Target, cathepsin X from Rhabditida (possibly a single domain): MNCRRLGKRFSPCGIAATKAFTTYAGGIYNEKTNDDIDHIISVHGWGVDPESSVPYWIGRNSWGTPWGENGWFRIVTSEYKNSSSKYNLKIEEDCVWADPIV

Starting nanobody (VHH): DVQLVESGGGVVQPGGSLRLSCVASGYSIIYLIMGWYRQAPGKEREKVAHINAEGTAYYADSAKGRFTISRDESKNTVYLQMNSLRPEDTAAYYCRALSYDYNILYWGQGTLVTVSS

Backbone model:
């Protein structure tokens, strides 16, 4: 993980894996929650929706290909509603280098 | 495998202080999200504070201004300094680690904090 270098590289980041997120089936996700980070995903990139101008992260989850967008998800960034981490499962709070030295 | 051992719990009067310690073994805490959680009798477990791999601390509203999470990387230890304790802080306090590499939550055995006059 390295959120500072998200082009072609991926970054492990923590998220709050809420009950609602377990049923995500596509689109640019947002959810206001107070749940704590309990699950690691990888952030692989970012984009901006051309119709809504909503910026989003592109992530890969580990719940299999039937979940989400063939195992992938898109989720709002902290710029959404100027909200820092209110709507993005705290995905930006706990990111580390993509390939930690072991 | 990560193992977590808490210590420092006890009985204190309202307004008192305690310092909890969580010693981690099996993995360096610089690759873990480390946190303190608590569970009062009859209640759900709740976050108190966590410190991410880069050393940034986050607090629950109930802990802000009274509790401080910190870590000592050389001792592979995370601390919770609890000041201005209140009866509602009475709970079992658990250290938790979330591993980026394994995507696994690890829990300590818990240490009991009782705040009563």
């Amino acid at each position: 993980m390295n959120c500072r270098r998200l082009g072609k590289r991926f970054s492990p980041c923590g998220i709050a894996a809420t009950k609602a997120f377990t049923t995500y089936a596509g689109g640019i996700y947002n959810e206001k929650t107070n749940d704590d980070i309990d699950h690691i995903i990888s952030v692989h990139g970012w984009g901006v929706d051309p119709e809504s101008s909503v910026p989003y992260w592109i992530g890969r989850n580990s719940w299999g290909t039937p979940w989400g967008e063939n195992g992938w998800f898109r989720i709002v960034t902290s710029e959404y509603k100027n909200s820092s981490s209110k709507y993005n499962l705290k995905i930006e709070e706990d990111c580390v280098w993509a390939d930690p030295i072991v | 495998d990560v193992q977590l051992v808490e210590s420092g719990g006890g009985v204190v009067q309202p307004g008192g202080s305690l310092r909890l310690s969580c010693v981690a073994s099996g993995y360096s805490i610089i690759y873990l999200i480390m946190g303190w959680y608590r569970q009062a009798p009859g209640k759900e477990r709740e976050k108190v504070a966590h410190i991410n791999a880069e050393g940034t601390a986050y607090y629950a509203d109930s802990a802000k201004g009274r509790f401080t999470i910190s870590r000592d990387e050389s001792k592979n230890t995370v601390y919770l300094q609890m000041n201005s304790l209140r009866p509602e802080d009475t709970a079992a306090y658990y250290c938790r680690a979330l591993s980026y590499d394994y995507n696994i939550l690890y829990w300590g055995q818990g240490t009991l904090v009782t705040v009563s006059s």

The site combined strand residues P12, C13, G14, D38, H39 and I40 with loop residues D36, I37, S62 and E93 through W97. It offered acidic side chains alongside hydrophobic ones such as I37, I40 and V96. Numbering runs sequentially along each chain, without an antibody scheme, and all replacements were in the nanobody. The structures and binding effects here came from computation, so they are plausible estimates that no experiment has checked.

## Variant 1: I33T+L98N+Y100F+D101H

In CDR1, I33 rested against target D94. In CDR3, L98 packed on target I37, D38 and I40, while Y100 lay against target P12, I40, D94 and V96 and hydrogen-bonded to the D94 backbone. D101 had no steady partner.

Predicted affinity fell sharply from the starting design, and no reliable pose emerged. Making both I33 and L98 polar may have weakened the hydrophobic packing.

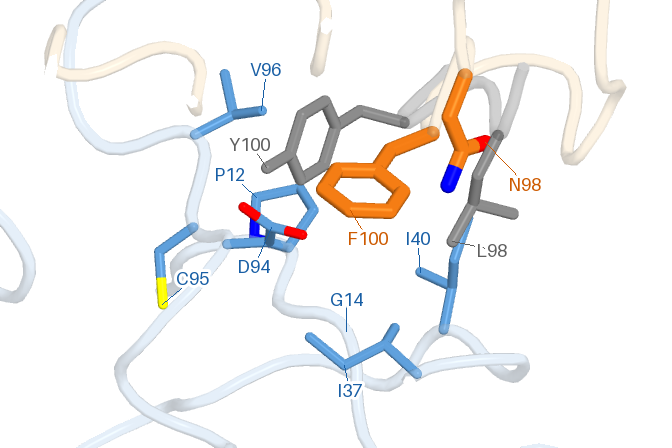
Y100F and L98N near target P12, I37, I40, D94 and V96, with old side chains gray, new ones orange and target residues blue. In every panel, a dashed line is a polar contact in that particular model; a bond that most other predictions lack is treated as absent in the text.

## Variant 2: L98R+S99R

This pair changed L98, on the target's I37–I40 stretch, and its neighbor S99, which only grazed target I40.

The variant came out far behind in the prediction and could not be placed confidently. Arginine might seem suited to an acidic site, but long, charged side chains probably fitted poorly beside the target's isoleucines.

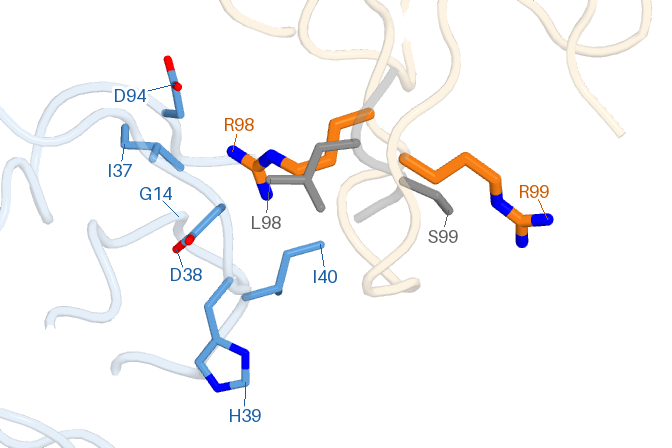
L98R and S99R beside target I37, D38, H39 and I40.

## Variant 3: H50N+L105N

H50 in CDR2 hydrogen-bonded to target D94, and L105 in CDR3 leaned on target D38.

The result was a large predicted loss, with no dependable pose. Asparagine may have been too short to stand in for the histidine, or too polar to pack like the leucine.

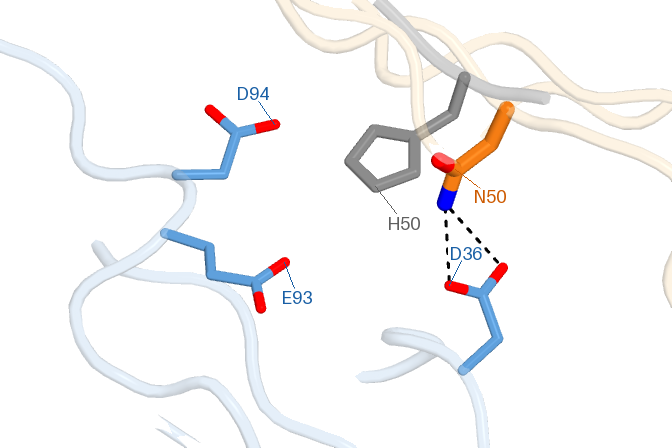
H50N with target D36, E93 and D94.

## Variant 4: Y31M+Y100L+N103F+L105Y

Y31 in CDR1 had no steady contact. Y100 spanned target P12, I40, D94 and V96, and L105 touched target D38. N103 packed on target I40 and hydrogen-bonded to its backbone and to H39.

This combination was predicted to bind much more weakly, and its placement was uncertain. Phenylalanine cannot make asparagine's side-chain hydrogen bonds, which offered one possible cause among four simultaneous changes.

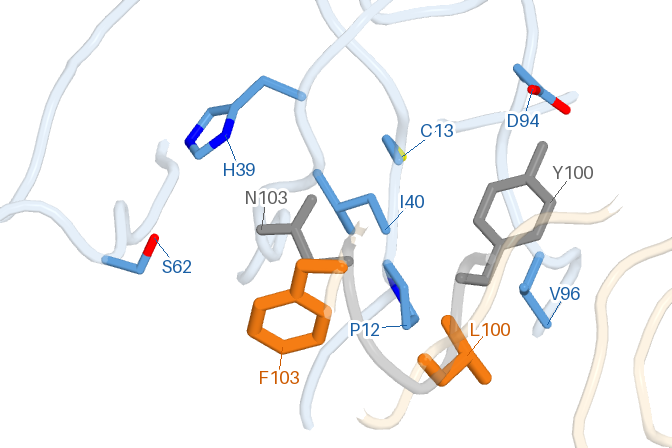
Y100L and N103F among target P12, H39, I40, D94 and V96.

## Variant 5: Y58D+N103S

Y58 in CDR2 packed on target E93 and hydrogen-bonded to its backbone. N103 held target H39 and I40.

Predicted affinity fell. S103 preserved the asparagine's contacts, but D58 lost the tyrosine's and put a negative charge near E93, making repulsion the likelier cause. Nanobody K47 also lost its salt bridge to target D36, and H50 its bond to target D94, while N52 switched its hydrogen bond from the target's E93 backbone to D94.

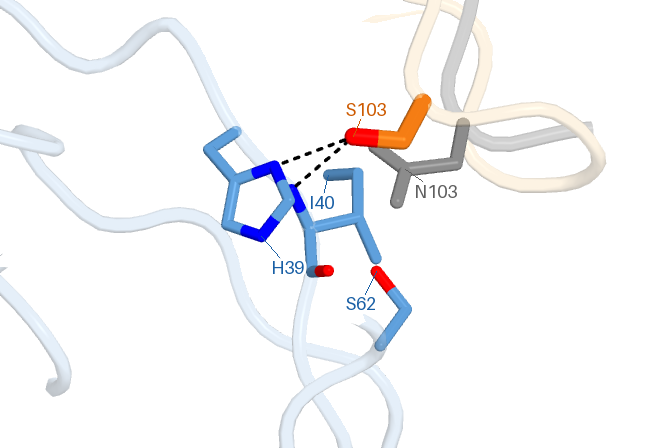
N103S next to target H39, I40 and S62.

## Variant 6: E54D+L98F

E54 in CDR2 just brushed target C95, whereas L98 sat against target I37, D38 and I40.

The prediction put this variant far behind, without a trustworthy pose. Since E54D was a mild change at the periphery, I suspected the phenylalanine: it was hydrophobic like leucine, but perhaps too bulky.

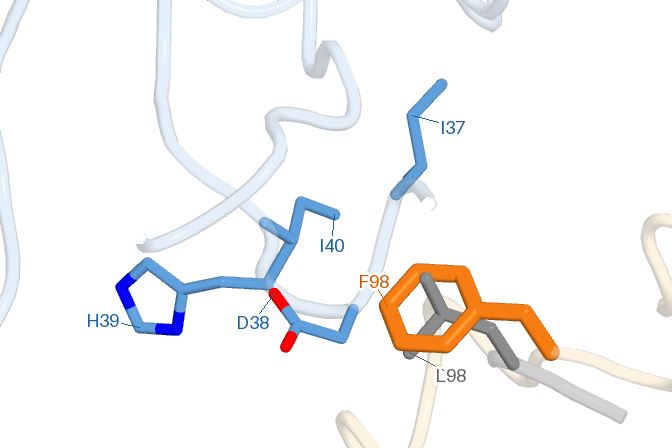
L98F against target I37, D38, H39 and I40.

## Variant 7: Y27Q+S99G

Y27 in CDR1 had no steady target partner, and S99 made only glancing contact with target I40.

A predicted loss followed. Both positions related to the target much as before, and nanobody E54 even gained packing on target W97, so the contacts did not explain it. Altered loop shape or flexibility was a possibility.

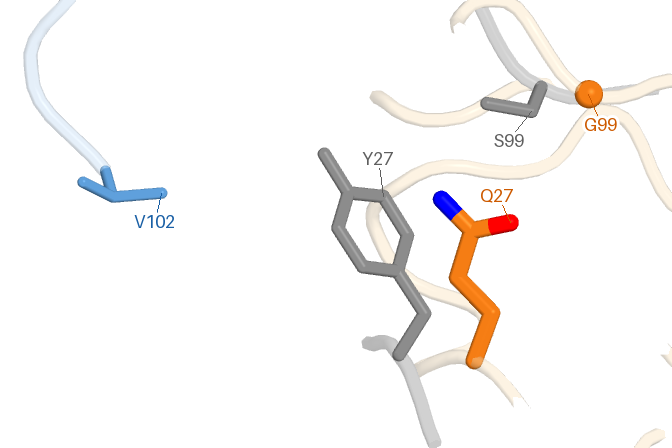
S99G and Y27Q, with target V102.

## Variant 8: L98D+Y100R

Both original residues packed on target I40, with L98 also reaching target I37 and D38, and Y100 reaching P12, D94 and V96.

Predicted affinity dropped steeply, and no convincing pose was found. Burying charges against I40 would probably be costly, and the new aspartate may also have repelled target D38.

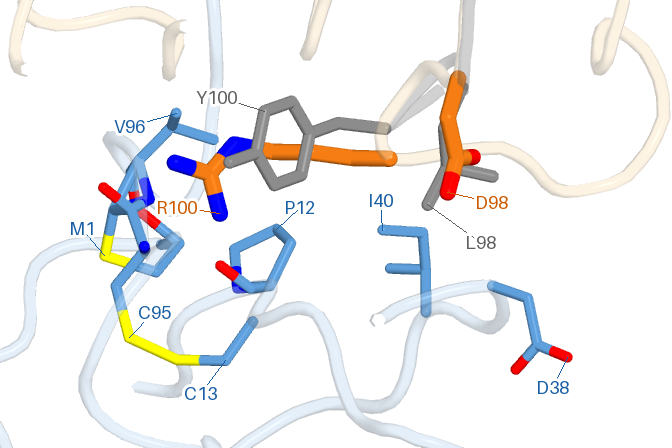
Y100R and L98D, laid onto the earlier design's pose, near target P12, D38, I40 and V96.

## Variant 9: R96K+L98T+S99G+Y100E

R96 in CDR3 formed a salt bridge with target D36 and a hydrogen bond to the target's I37 backbone. L98 and Y100 covered target I40, which S99 skimmed.

The variant was predicted to bind far more weakly and had no well-defined placement. Lysine kept the charge at 96, but threonine and glutamate presumably made poor partners for the hydrophobic patch.

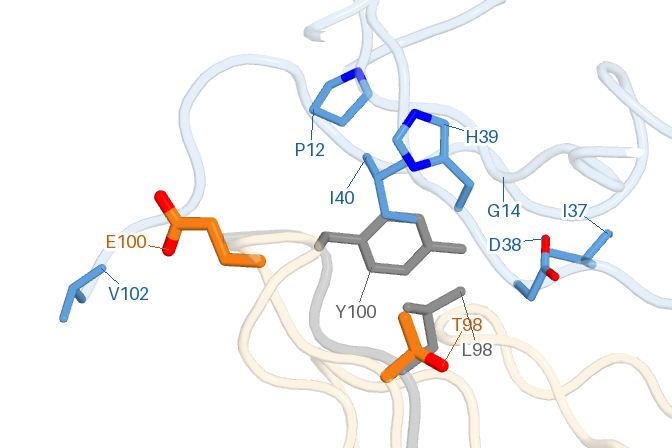
Y100E and L98T, laid onto the earlier design's pose, near target P12, I37, D38 and I40.

## Variant 10: Y58W+Y100T

Two tyrosines were replaced: Y58, which lay on target E93, and Y100, which lay on target P12, I40, D94 and V96.

The predicted loss was large, and the pose unreliable. Tryptophan may have crowded E93, or threonine may have offered too little nonpolar surface to I40.

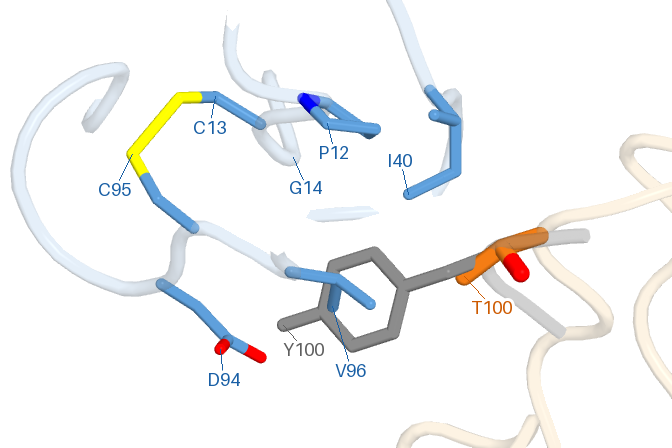
Y100T with target P12, I40, D94 and V96.

## Variant 11: Y31K+Y58R

The running best was still the starting design. Its Y31 had no steady contact, while Y58 touched target E93 through packing and a backbone hydrogen bond.

Predicted affinity rose substantially, and this became the running best. R58 retained those contacts and added salt bridges to target E93 and D94, while nanobody N52 moved its hydrogen bond from the E93 backbone to D94. K31 found no steady partner. Charge complementarity at 58 was the likely explanation, consistent with the loss when aspartate was there, though the lysine could have contributed.

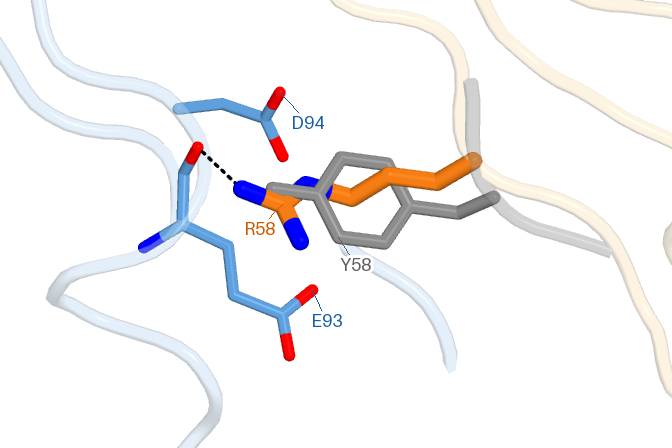
Y58R beside target E93 and D94.

## Variant 12: E54R+R58Y

E54 lightly touched target C95, V96 and W97, and R58 was salt-bridged to target E93 and D94.

This came out behind the running best in the prediction. Y58 kept the packing and backbone bond but could not form the salt bridges, and R54 remained marginal. Net charge became more positive, so the location of the charge seemed to matter more than the total.

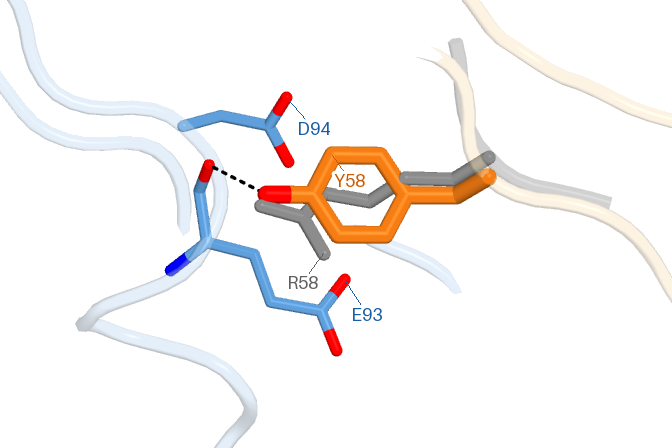
R58Y facing target E93 and D94.

## Variant 13: I33F+L98V

In the running best, I33 packed on target I37, and L98 on target D38 and I40.

Binding was predicted to be much weaker. F33 touched both I37 and D94 of the target, and V98 kept the leucine's partners. Nanobody Y100, however, lost target P12 and its bond to the D94 backbone, and K47 came close to the like-charged target K90. A larger residue at 33 with a shorter one at 98 may have shifted the fit.

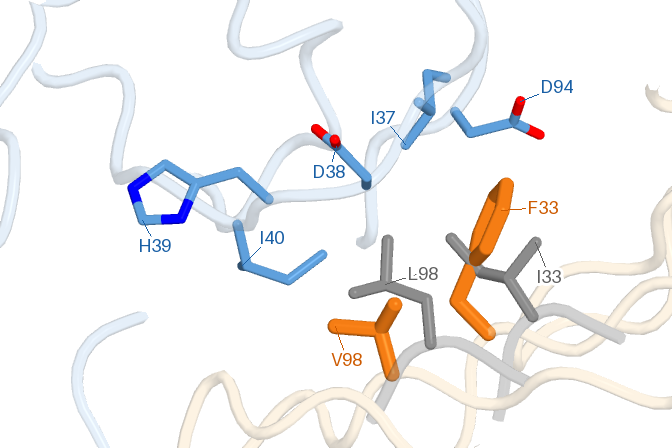
L98V and I33F with target I37, D38, I40 and D94.

## Variant 14: I29S+E54L+A57L+I104R

I29 in CDR1, A57 in CDR2 and I104 in CDR3 had no steady contacts. E54 sat at the edge of target C95, V96 and W97.

The variant came out ahead in the prediction, and all four replacements were carried forward. The contacts gave no clear reason: L54 only grazed C95, the other three had no steady partners, and R58 lost its salt bridge to target D94. Removing a negative charge and adding a positive one may have suited the acidic site.

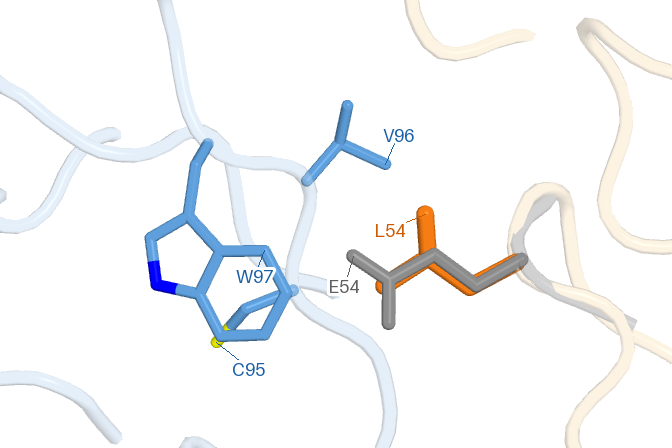
E54L near target C95, V96 and W97.

## Variant 15: K31Y+Y100L

K31 had no steady partner. Y100 packed on target P12, I40 and V96 and hydrogen-bonded to the target's D94 backbone.

The pair gave a predicted gain and became the running best. L100 touched only I40, and the restored Y31 made no steady contact. Nanobody L32 now packed on target I40, I33 on target D94, and R58 regained its D94 salt bridge. Meanwhile, K47 and R96 lost their salt bridges to target D36, and H50 its packing on target I37.

The smaller leucine may have let CDR1 settle closer. Y100L had also appeared in variant 4, so that loss probably reflected the accompanying replacements or the different background.

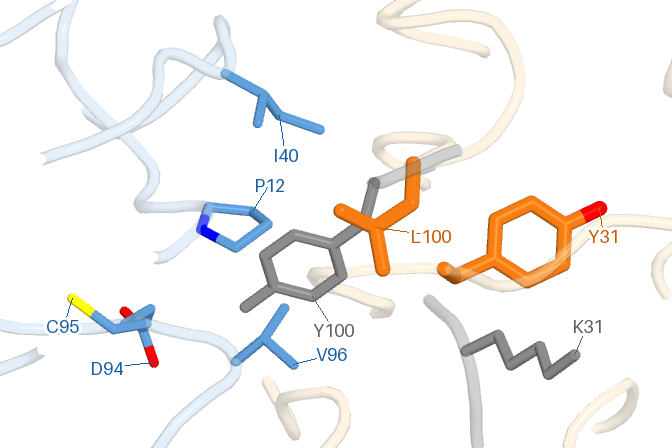
Y100L and K31Y, with target P12, I40, D94 and V96.

## Variant 16: L32P+L54F

L32 in CDR1 rested on target I40, and L54 in CDR2 on target V96.

Predicted affinity fell a long way. P32 touched target I40 and V96, and F54 reached target V96, W97 and A98, so the wider contact did not account for the result. Proline may have strained the CDR1 backbone, though the phenylalanine could not be ruled out.

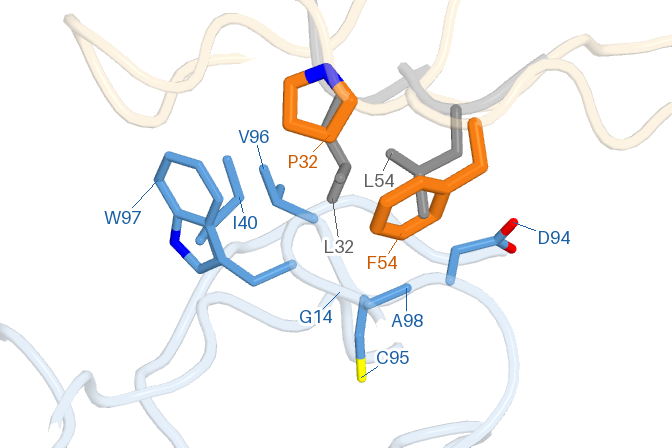
L54F and L32P near target I40, V96, W97 and A98.

## The final design and what the target favored

Variant 15 was the overall best, with a confidently modelled interface and a large predicted gain over the start. It carried I29S+E54L+A57L+Y58R+Y100L+I104R.

Final nanobody: DVQLVESGGGVVQPGGSLRLSCVASGYSSIYLIMGWYRQAPGKEREKVAHINALGTLRYADSAKGRFTISRDESKNTVYLQMNSLRPEDTAAYYCRALSLDYNRLYWGQGTLVTVSS

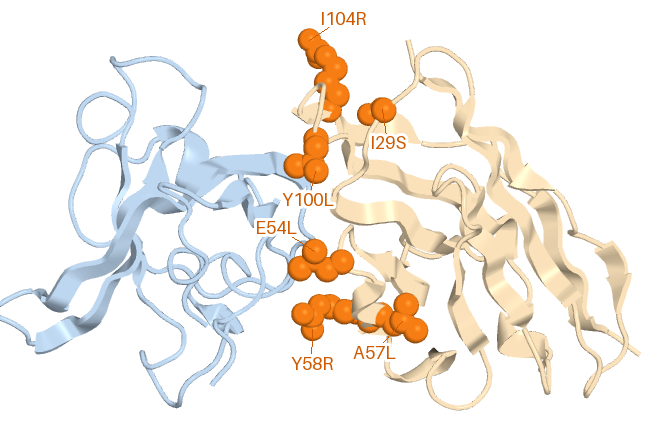
The final complex, with the target pale blue, the nanobody pale orange and side chains that differ from the start as orange spheres.

No replacement was tested alone, so these preferences remain inferences. Around target I40, the predictions favored hydrophobic side chains of moderate size: leucines at nanobody 32, 98 and 100, although tyrosine also worked at 100. Every variant that replaced L98 came out far behind. Nanobody I33 packed on target I37 and D94, and L54 on target V96.

At target E93 and D94, the predictions favored arginine at nanobody 58, supported by hydrogen bonds from H50 and N52 to D94. Elsewhere, nanobody Y37 bonded to target D36, R96 to the target's I37 backbone, and a small polar residue, N103, to its I40 backbone. Salt bridges to D36 appeared dispensable.

The predictions argued against an acidic residue at 58, charged or polar residues at 98 and 100, resizing L98, and possibly proline at 32. Overall, they favored compact hydrophobic packing on target I40 and a positive charge placed within reach of target E93 and D94.